Side-chain replacements in a minibinder against a halobacterial copper-binding protein

The binder covered a surface made mostly of loops, where exposed nonpolar side chains lay among polar and acidic ones. The target was a copper-binding protein of the plastocyanin/azurin family from Halobacteria, possibly a single domain of it. All structures and outcomes described here were computed, not measured.

Target sequence: MTGDLRFDPGEVAIDPGQQVTWVNESGVPHTASAYEEGIPDEASYFASGGYESEQAVRLSTSARGFLERGETYSYTFDVTGTYQYFCLPHEESGMVRRVIVE

Starting sequence of the 74-residue binder: DIEEDKRKMARWAEETIELMEEAMRRLKKGDKSAEQEIRELTFYMRFYLRNFLLLGMFKNYRYYRRELKKVLAQ

Predicted complex (target, then binder):
């Protein structure tokens, strides 16, 4: 099962154990980073680049988490719940997305 | 690699300025969707400018701050 998300769709619903793949098809780099308080308590943190916390994402000056055109990031969601995530450069424009695992 | 990250950040800033110039030309021709695109690209430029400062890339910061002001003044 592929849950390929374009950076424009606002949310996707999946079953536990399914994988979501983010694909950047735009001309600007994107990230996908979880809000630490916006995911289920039992869930692990996820972010493109493999950061382990929201603070690590926000403090980094690395290009590591940025997806250029054609690049992908994948994550498998095992814990049910709602996961809120954001694209760091677009956060202030209100671009907040969700994965719903049910 | 920090030097590769710096090169990417500078490249991304240049590409974003070029996209903003193109979007501004479309706005002048009446393409209203270009307004939102310019706002989104401006958020990107401010993000790059912040990183230039944090990475000590002061020449890039000064240059792209000027370029951003020029594009938005059109």

Binder helix 1 lay mainly against the target's Ser62, Ala63, Phe66 and Glu68. Helix 2 ran past the target's Val28 to His30, Leu88 to His90, and Thr61. Each trial altered the running best, initially the starting design, and was compared with it.

1. When Lys8→Asp + Phe47→Val was introduced, the predicted complex was far weaker. No reliable pose emerged. In helix 1, Lys8 had formed a salt bridge with the target's Glu68, which aspartate would be expected to repel. In helix 2, Phe47 had rested on the target's Phe66, Leu88 and Pro89, which valine might not reach. Either replacement could have been responsible.

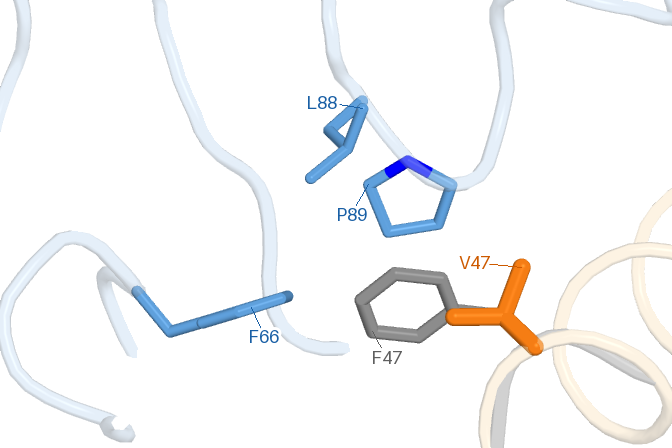
Phe47→Val laid onto the earlier pose near the target's Phe66, Leu88 and Pro89, with the old side chain gray, the new one orange and target residues blue. Each close-up shows one of several predicted models, with close polar atoms joined by dashes; only those that persist from model to model count as bonds in the text.

2. The Arg11→Ile variant roughly kept its predicted affinity. Arg11 in helix 1 had also paired with the target's Glu68, whereas isoleucine found no lasting partner, and the binder's Lys8 now touched the target's Ala63. This salt bridge seemed dispensable, but with nothing gained, Arg11 stayed.

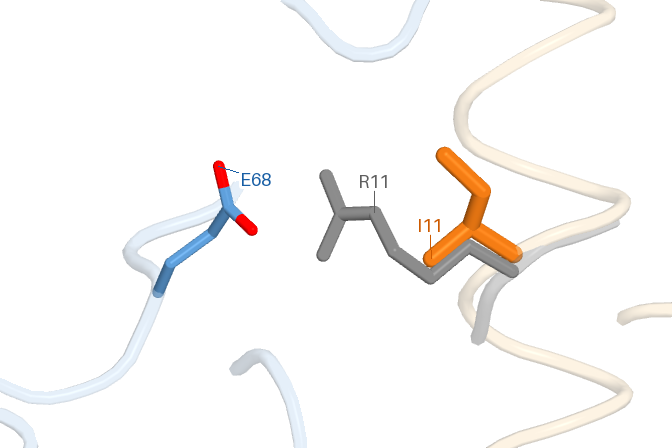
Arg11→Ile beside the target's Glu68.

3. The Tyr48→Phe change hurt predicted binding. Tyr48 in helix 2 had only grazed the target's Pro29, yet without its hydroxyl the binder could not be placed with confidence. So slight a contact did not explain the loss.

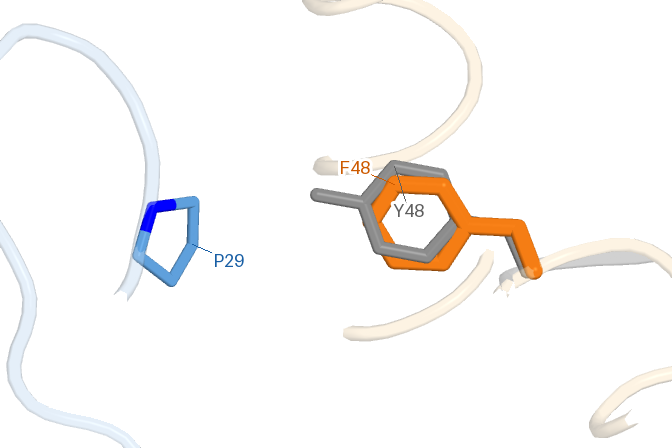
Tyr48→Phe beside the target's Pro29.

4. For Trp12→Asn, predicted affinity declined steeply from the running best. Trp12 in helix 1 had lain across the target's Pro29, Ala63, Phe66 and Glu68 and hydrogen-bonded to that glutamate. Asparagine gave no dependable pose, probably because a small amide could not cover the same surface.

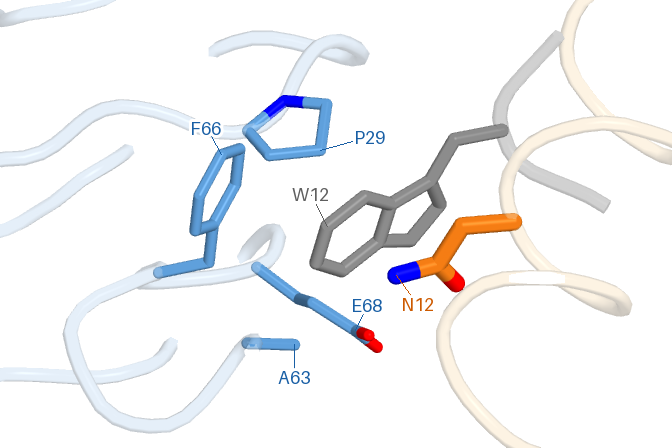
Trp12→Asn among the target's Pro29, Ala63, Phe66 and Glu68.

5. Tyr44→Phe, in helix 2, strongly disfavored modelled binding. Tyr44 had nestled against the target's Val28, Pro29, Pro89 and His90, with hydrogen bonds to His30, His90 and the Pro29 backbone. Phenylalanine kept the ring but left the pose uncertain, which suggested that the hydroxyl helped anchor the binder.

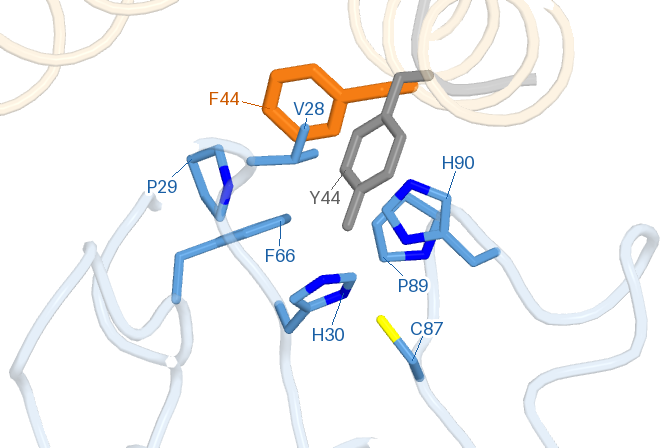
Tyr44→Phe among target residues including Val28, Pro29, His30, Pro89 and His90.

6. With Leu41→Arg + Tyr48→Phe, the computed complex was much weaker. These helix 2 residues had only brushed the target's Val28 and Pro29, respectively, and the variant had no well-defined pose. A charge beside valine might be unwelcome, but Phe48 had already been costly alone, so the share due to arginine was unclear.

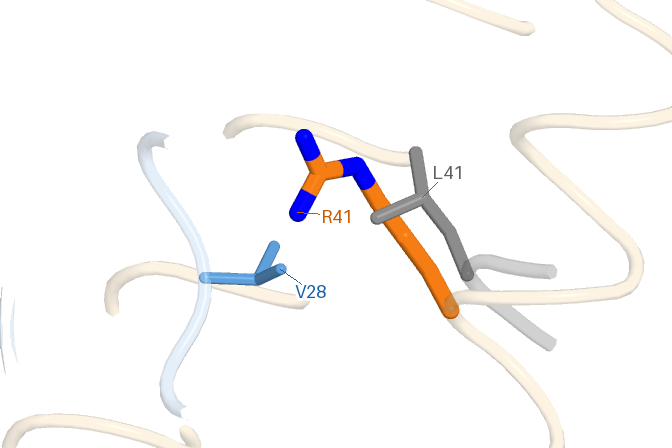
Leu41→Arg beside the target's Val28.

7. The Phe47→Leu variant gained predicted affinity. Leucine held on to the target's Phe66 and Pro89 but gave up Leu88, while the binder's Lys8 came against the target's Ala63. A more compact hydrophobic side chain may have let the helices seat more comfortably. This variant became the running best.

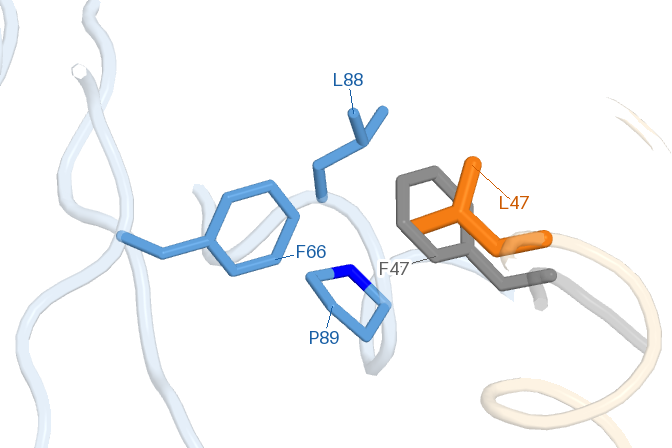
Phe47→Leu against the target's Phe66, Leu88 and Pro89.

8. The Trp12→Leu change badly hurt predicted binding. Like asparagine, leucine yielded no trustworthy pose. Hydrophobicity alone was apparently not enough here: the indole offered both a broad face for the target's Pro29, Ala63 and Phe66 and a hydrogen-bond donor for Glu68.

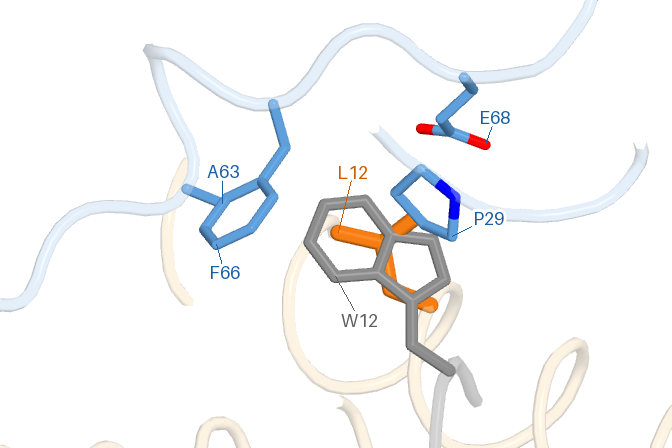
Trp12→Leu among the target's Pro29, Ala63, Phe66 and Glu68.

9. For Met9→Trp, predicted affinity improved greatly over the running best. Met9 in helix 1 had touched only the target's Ala63. Tryptophan spread over Thr61, Ser62, Ala63 and Phe66 and hydrogen-bonded to the Thr61 backbone, while the binder's Tyr44 recovered its bond to the target's His90. The indole probably filled underused space while satisfying a backbone carbonyl. Trp9 was carried forward.

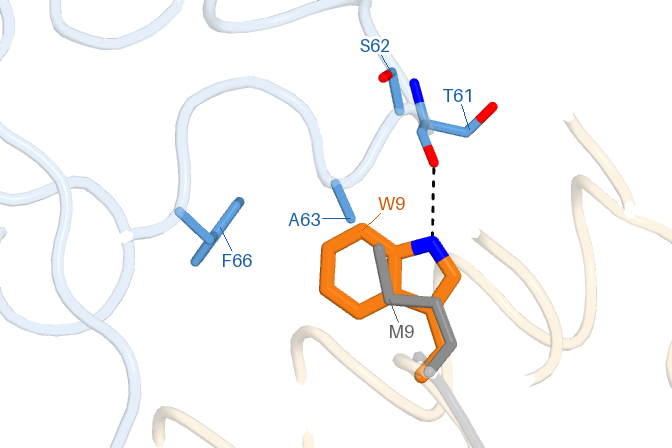
Met9→Trp against the target's Thr61, Ser62, Ala63 and Phe66.

10. Asn51→Tyr, in helix 2, heavily disfavored computed binding. Tyrosine rested on the target's Thr61, as asparagine had, and the binder's Phe43 reached the target's Pro89. However, Trp9 lost its packing on Thr61 and Tyr44 its hydrogen bond to His90. The larger ring may have crowded its neighbors out of position.

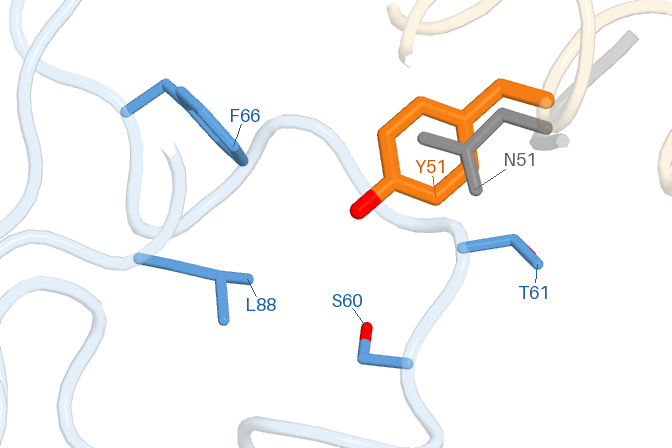
Asn51→Tyr near the target's Ser60, Thr61, Phe66 and Leu88.

11. When Leu54→Met + Leu55→Arg was introduced, the modelled complex was far weaker. Both helix 2 positions still touched the target's Thr61, and arginine added hydrogen bonds to its side chain and backbone. The contacts did not account for the decline, although partly burying a charge could have been costly, and neither replacement was tested alone.

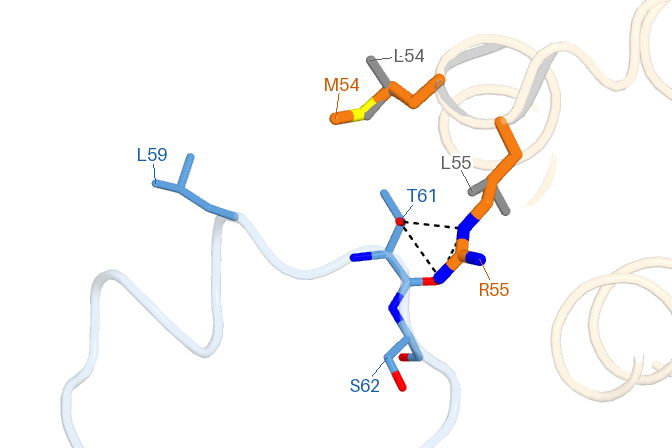
Leu54→Met + Leu55→Arg near the target's Leu59, Thr61 and Ser62.

12. The Glu37→Gln + Asn51→Asp variant lost much of its predicted affinity. Its pose was unresolved. Glu37 in helix 2 had scarcely met the target's Leu5, whereas Asn51 had sat against Thr61. A carboxylate at that closer contact was a plausible cause, but the two effects could not be separated.

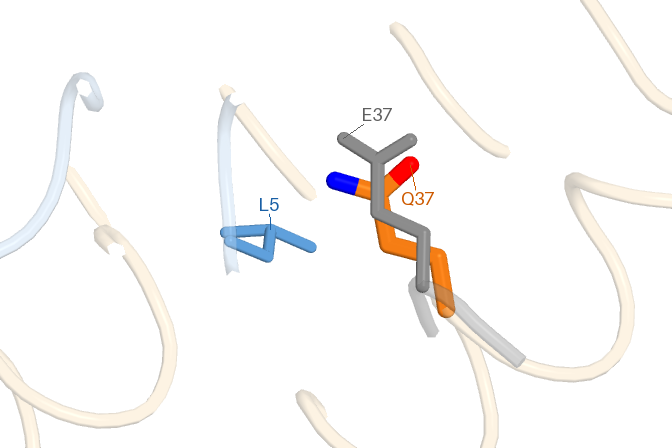
Glu37→Gln laid onto the earlier pose near the target's Leu5.

13. The Leu41→Phe change was about neutral for predicted binding. In the running best, Leu41 touched the target's Leu5; phenylalanine leaned on Val28 instead. One nonpolar contact seemed simply to substitute for another, and leucine was retained.

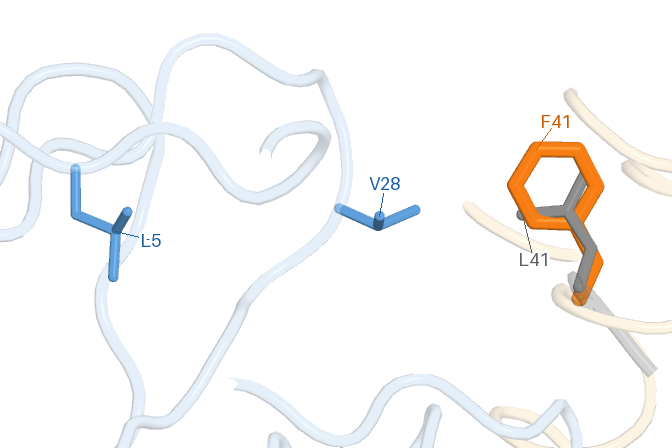
Leu41→Phe near the target's Leu5 and Val28.

14. For Lys8→Tyr + Phe43→Asn, predicted affinity improved over the running best. Lys8 had by then touched only the target's Ala63, but tyrosine covered Ala63, Phe66 and Glu68 and hydrogen-bonded to Glu68. The binder's Trp12 exchanged Ala63 and Phe66 for Gly27 and Val28, and Asp5 lost its packing on Ala63. In helix 2, Phe43 had lain on the target's Glu92 and Ser93, while asparagine only skimmed Pro89 and Glu92. Broader aromatic coverage, removal of a nonpolar ring from polar surroundings, or both may have helped. The pair was carried forward.

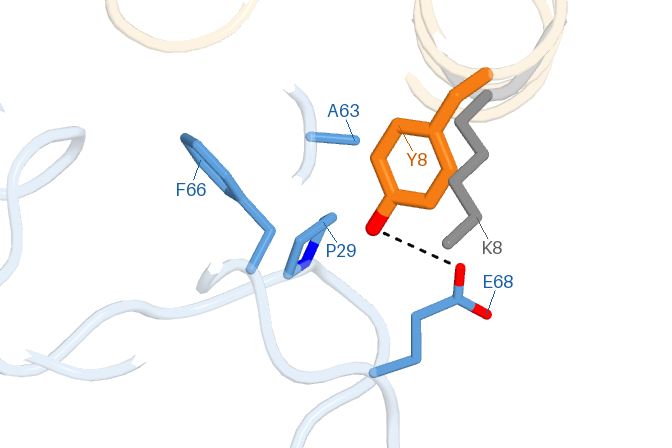
Lys8→Tyr near the target's Pro29, Ala63, Phe66 and Glu68.

15. Leu47→Phe + Leu55→Asn, both in helix 2, disfavored modelled binding. Phe47 regained the target's Leu88, and Asn55 traded packing on Thr61 for a hydrogen bond to its backbone. The binder's Asp5 and Trp12 recovered earlier contacts, but Tyr8 lost Phe66 and its bond to Glu68, and Trp9 stopped packing on Thr61. Replacements in one helix thus appeared to unsettle the other.

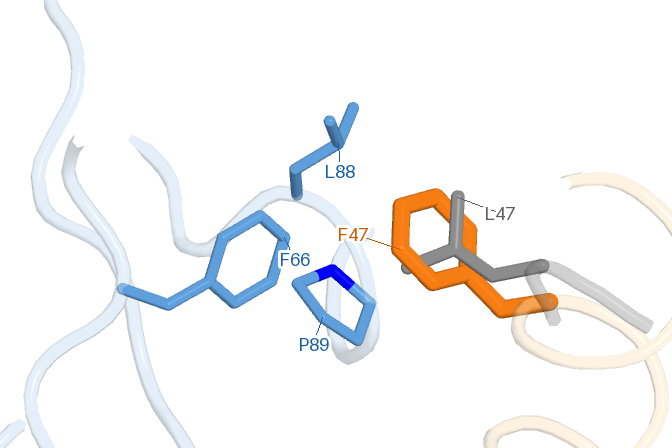
Leu47→Phe against the target's Phe66, Leu88 and Pro89.

16. With Tyr44→Leu, the predicted complex was weaker. Leucine still touched the target's Val28, Pro89 and His90, but lost Pro29 and the hydrogen bonds of tyrosine. A new bond from the binder's Asn43 to the target's Ser93 did not make up the difference. As with phenylalanine, the missing hydroxyl was a likely cause.

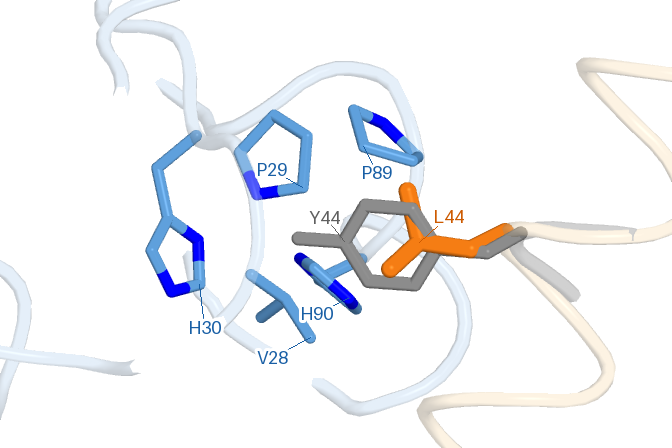
Tyr44→Leu among the target's Val28, Pro29, His30, Pro89 and His90.

17. The Leu55→Asn variant lost a great deal of predicted affinity. Asparagine hydrogen-bonded to the side chain and backbone of the target's Thr61 but no longer packed there. As in trial 15, the binder's Asp5 and Trp12 reverted to earlier contacts and Tyr8 lost Phe66 and its bond to Glu68, so Asn55 alone sufficed for these shifts. Together with the Arg55 variant, this suggested that added hydrogen bonds were a poor exchange for leucine's nonpolar contact.

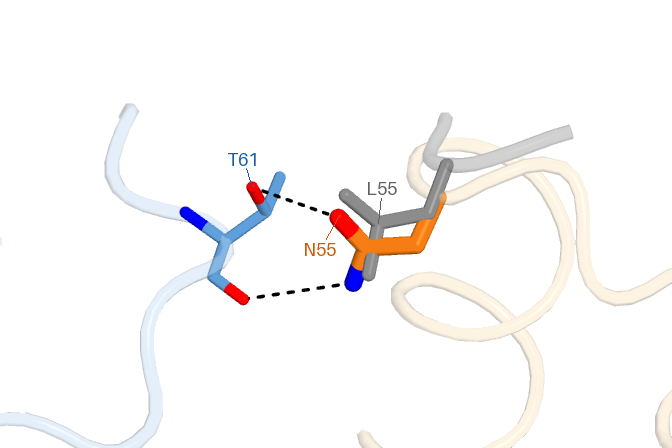
Leu55→Asn beside the target's Thr61.

18. The Asp5→Val change severely hurt predicted binding. Asp5 in helix 1 had lain against the target's Ser62 and hydrogen-bonded to it and to the Ala63 backbone. Valine, whose side chain could make neither bond, gave no credible pose, so the carboxylate probably secured this end of the helix.

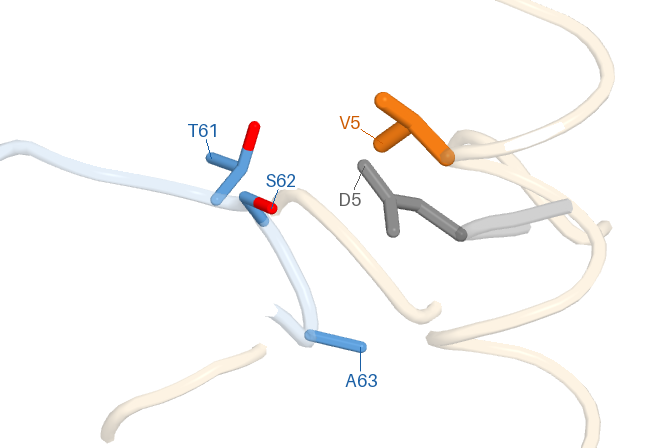
Asp5→Val laid onto the earlier pose near the target's Thr61, Ser62 and Ala63.

19. For Tyr48→Phe + Leu54→Lys, predicted affinity declined from the running best. Phe48 lost the faint contact with the target's Pro29, while Lys54 rested on Thr61 as leucine had. The binder's Asp5 lost its hydrogen bond to Ser62, and Trp12 left Gly27. Since Phe48 alone had been unfavorable earlier, lysine could not be singled out.

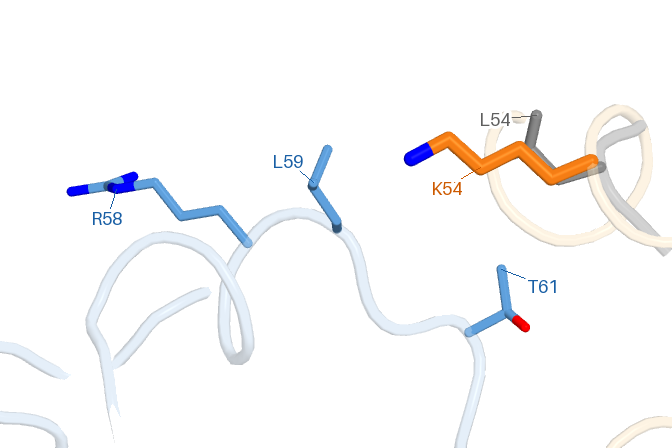
Leu54→Lys near the target's Arg58, Leu59 and Thr61.

The best design was that of trial 14, carrying Lys8→Tyr + Met9→Trp + Phe43→Asn + Phe47→Leu. It was predicted to bind far better than the starting design, with a confidently modelled interface.

Final sequence: DIEEDKRYWARWAEETIELMEEAMRRLKKGDKSAEQEIRELTNYMRLYLRNFLLLGMFKNYRYYRRELKKVLAQ

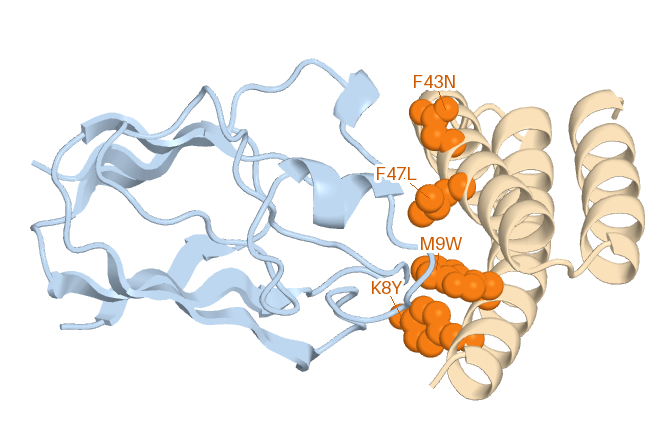
The final complex, with the target pale blue, the binder pale orange and the side chains that differ from the start as orange spheres.

For this target, the predictions favored large aromatic side chains able to donate hydrogen bonds: Trp9 on the target's Thr61 to Ala63 and Phe66, Trp12 between Pro29 and Glu68, and Tyr44 between Pro29 and His90. Tyr8 fitted this pattern, though it was tested only with Asn43. They also favored Asp5 as a polar partner for the target's Ser62, a medium-sized hydrophobic Leu47 against Phe66 and Pro89, and a compact, neutral Asn51 and nonpolar Leu55 at Thr61. Binder positions 11 and 41 each tolerated a nonpolar replacement. The predictions weighed against shrinking Trp12, removing the hydroxyl of Tyr44 or Tyr48, making position 5 nonpolar, enlarging position 51, and giving up leucine at position 55 for extra hydrogen bonds.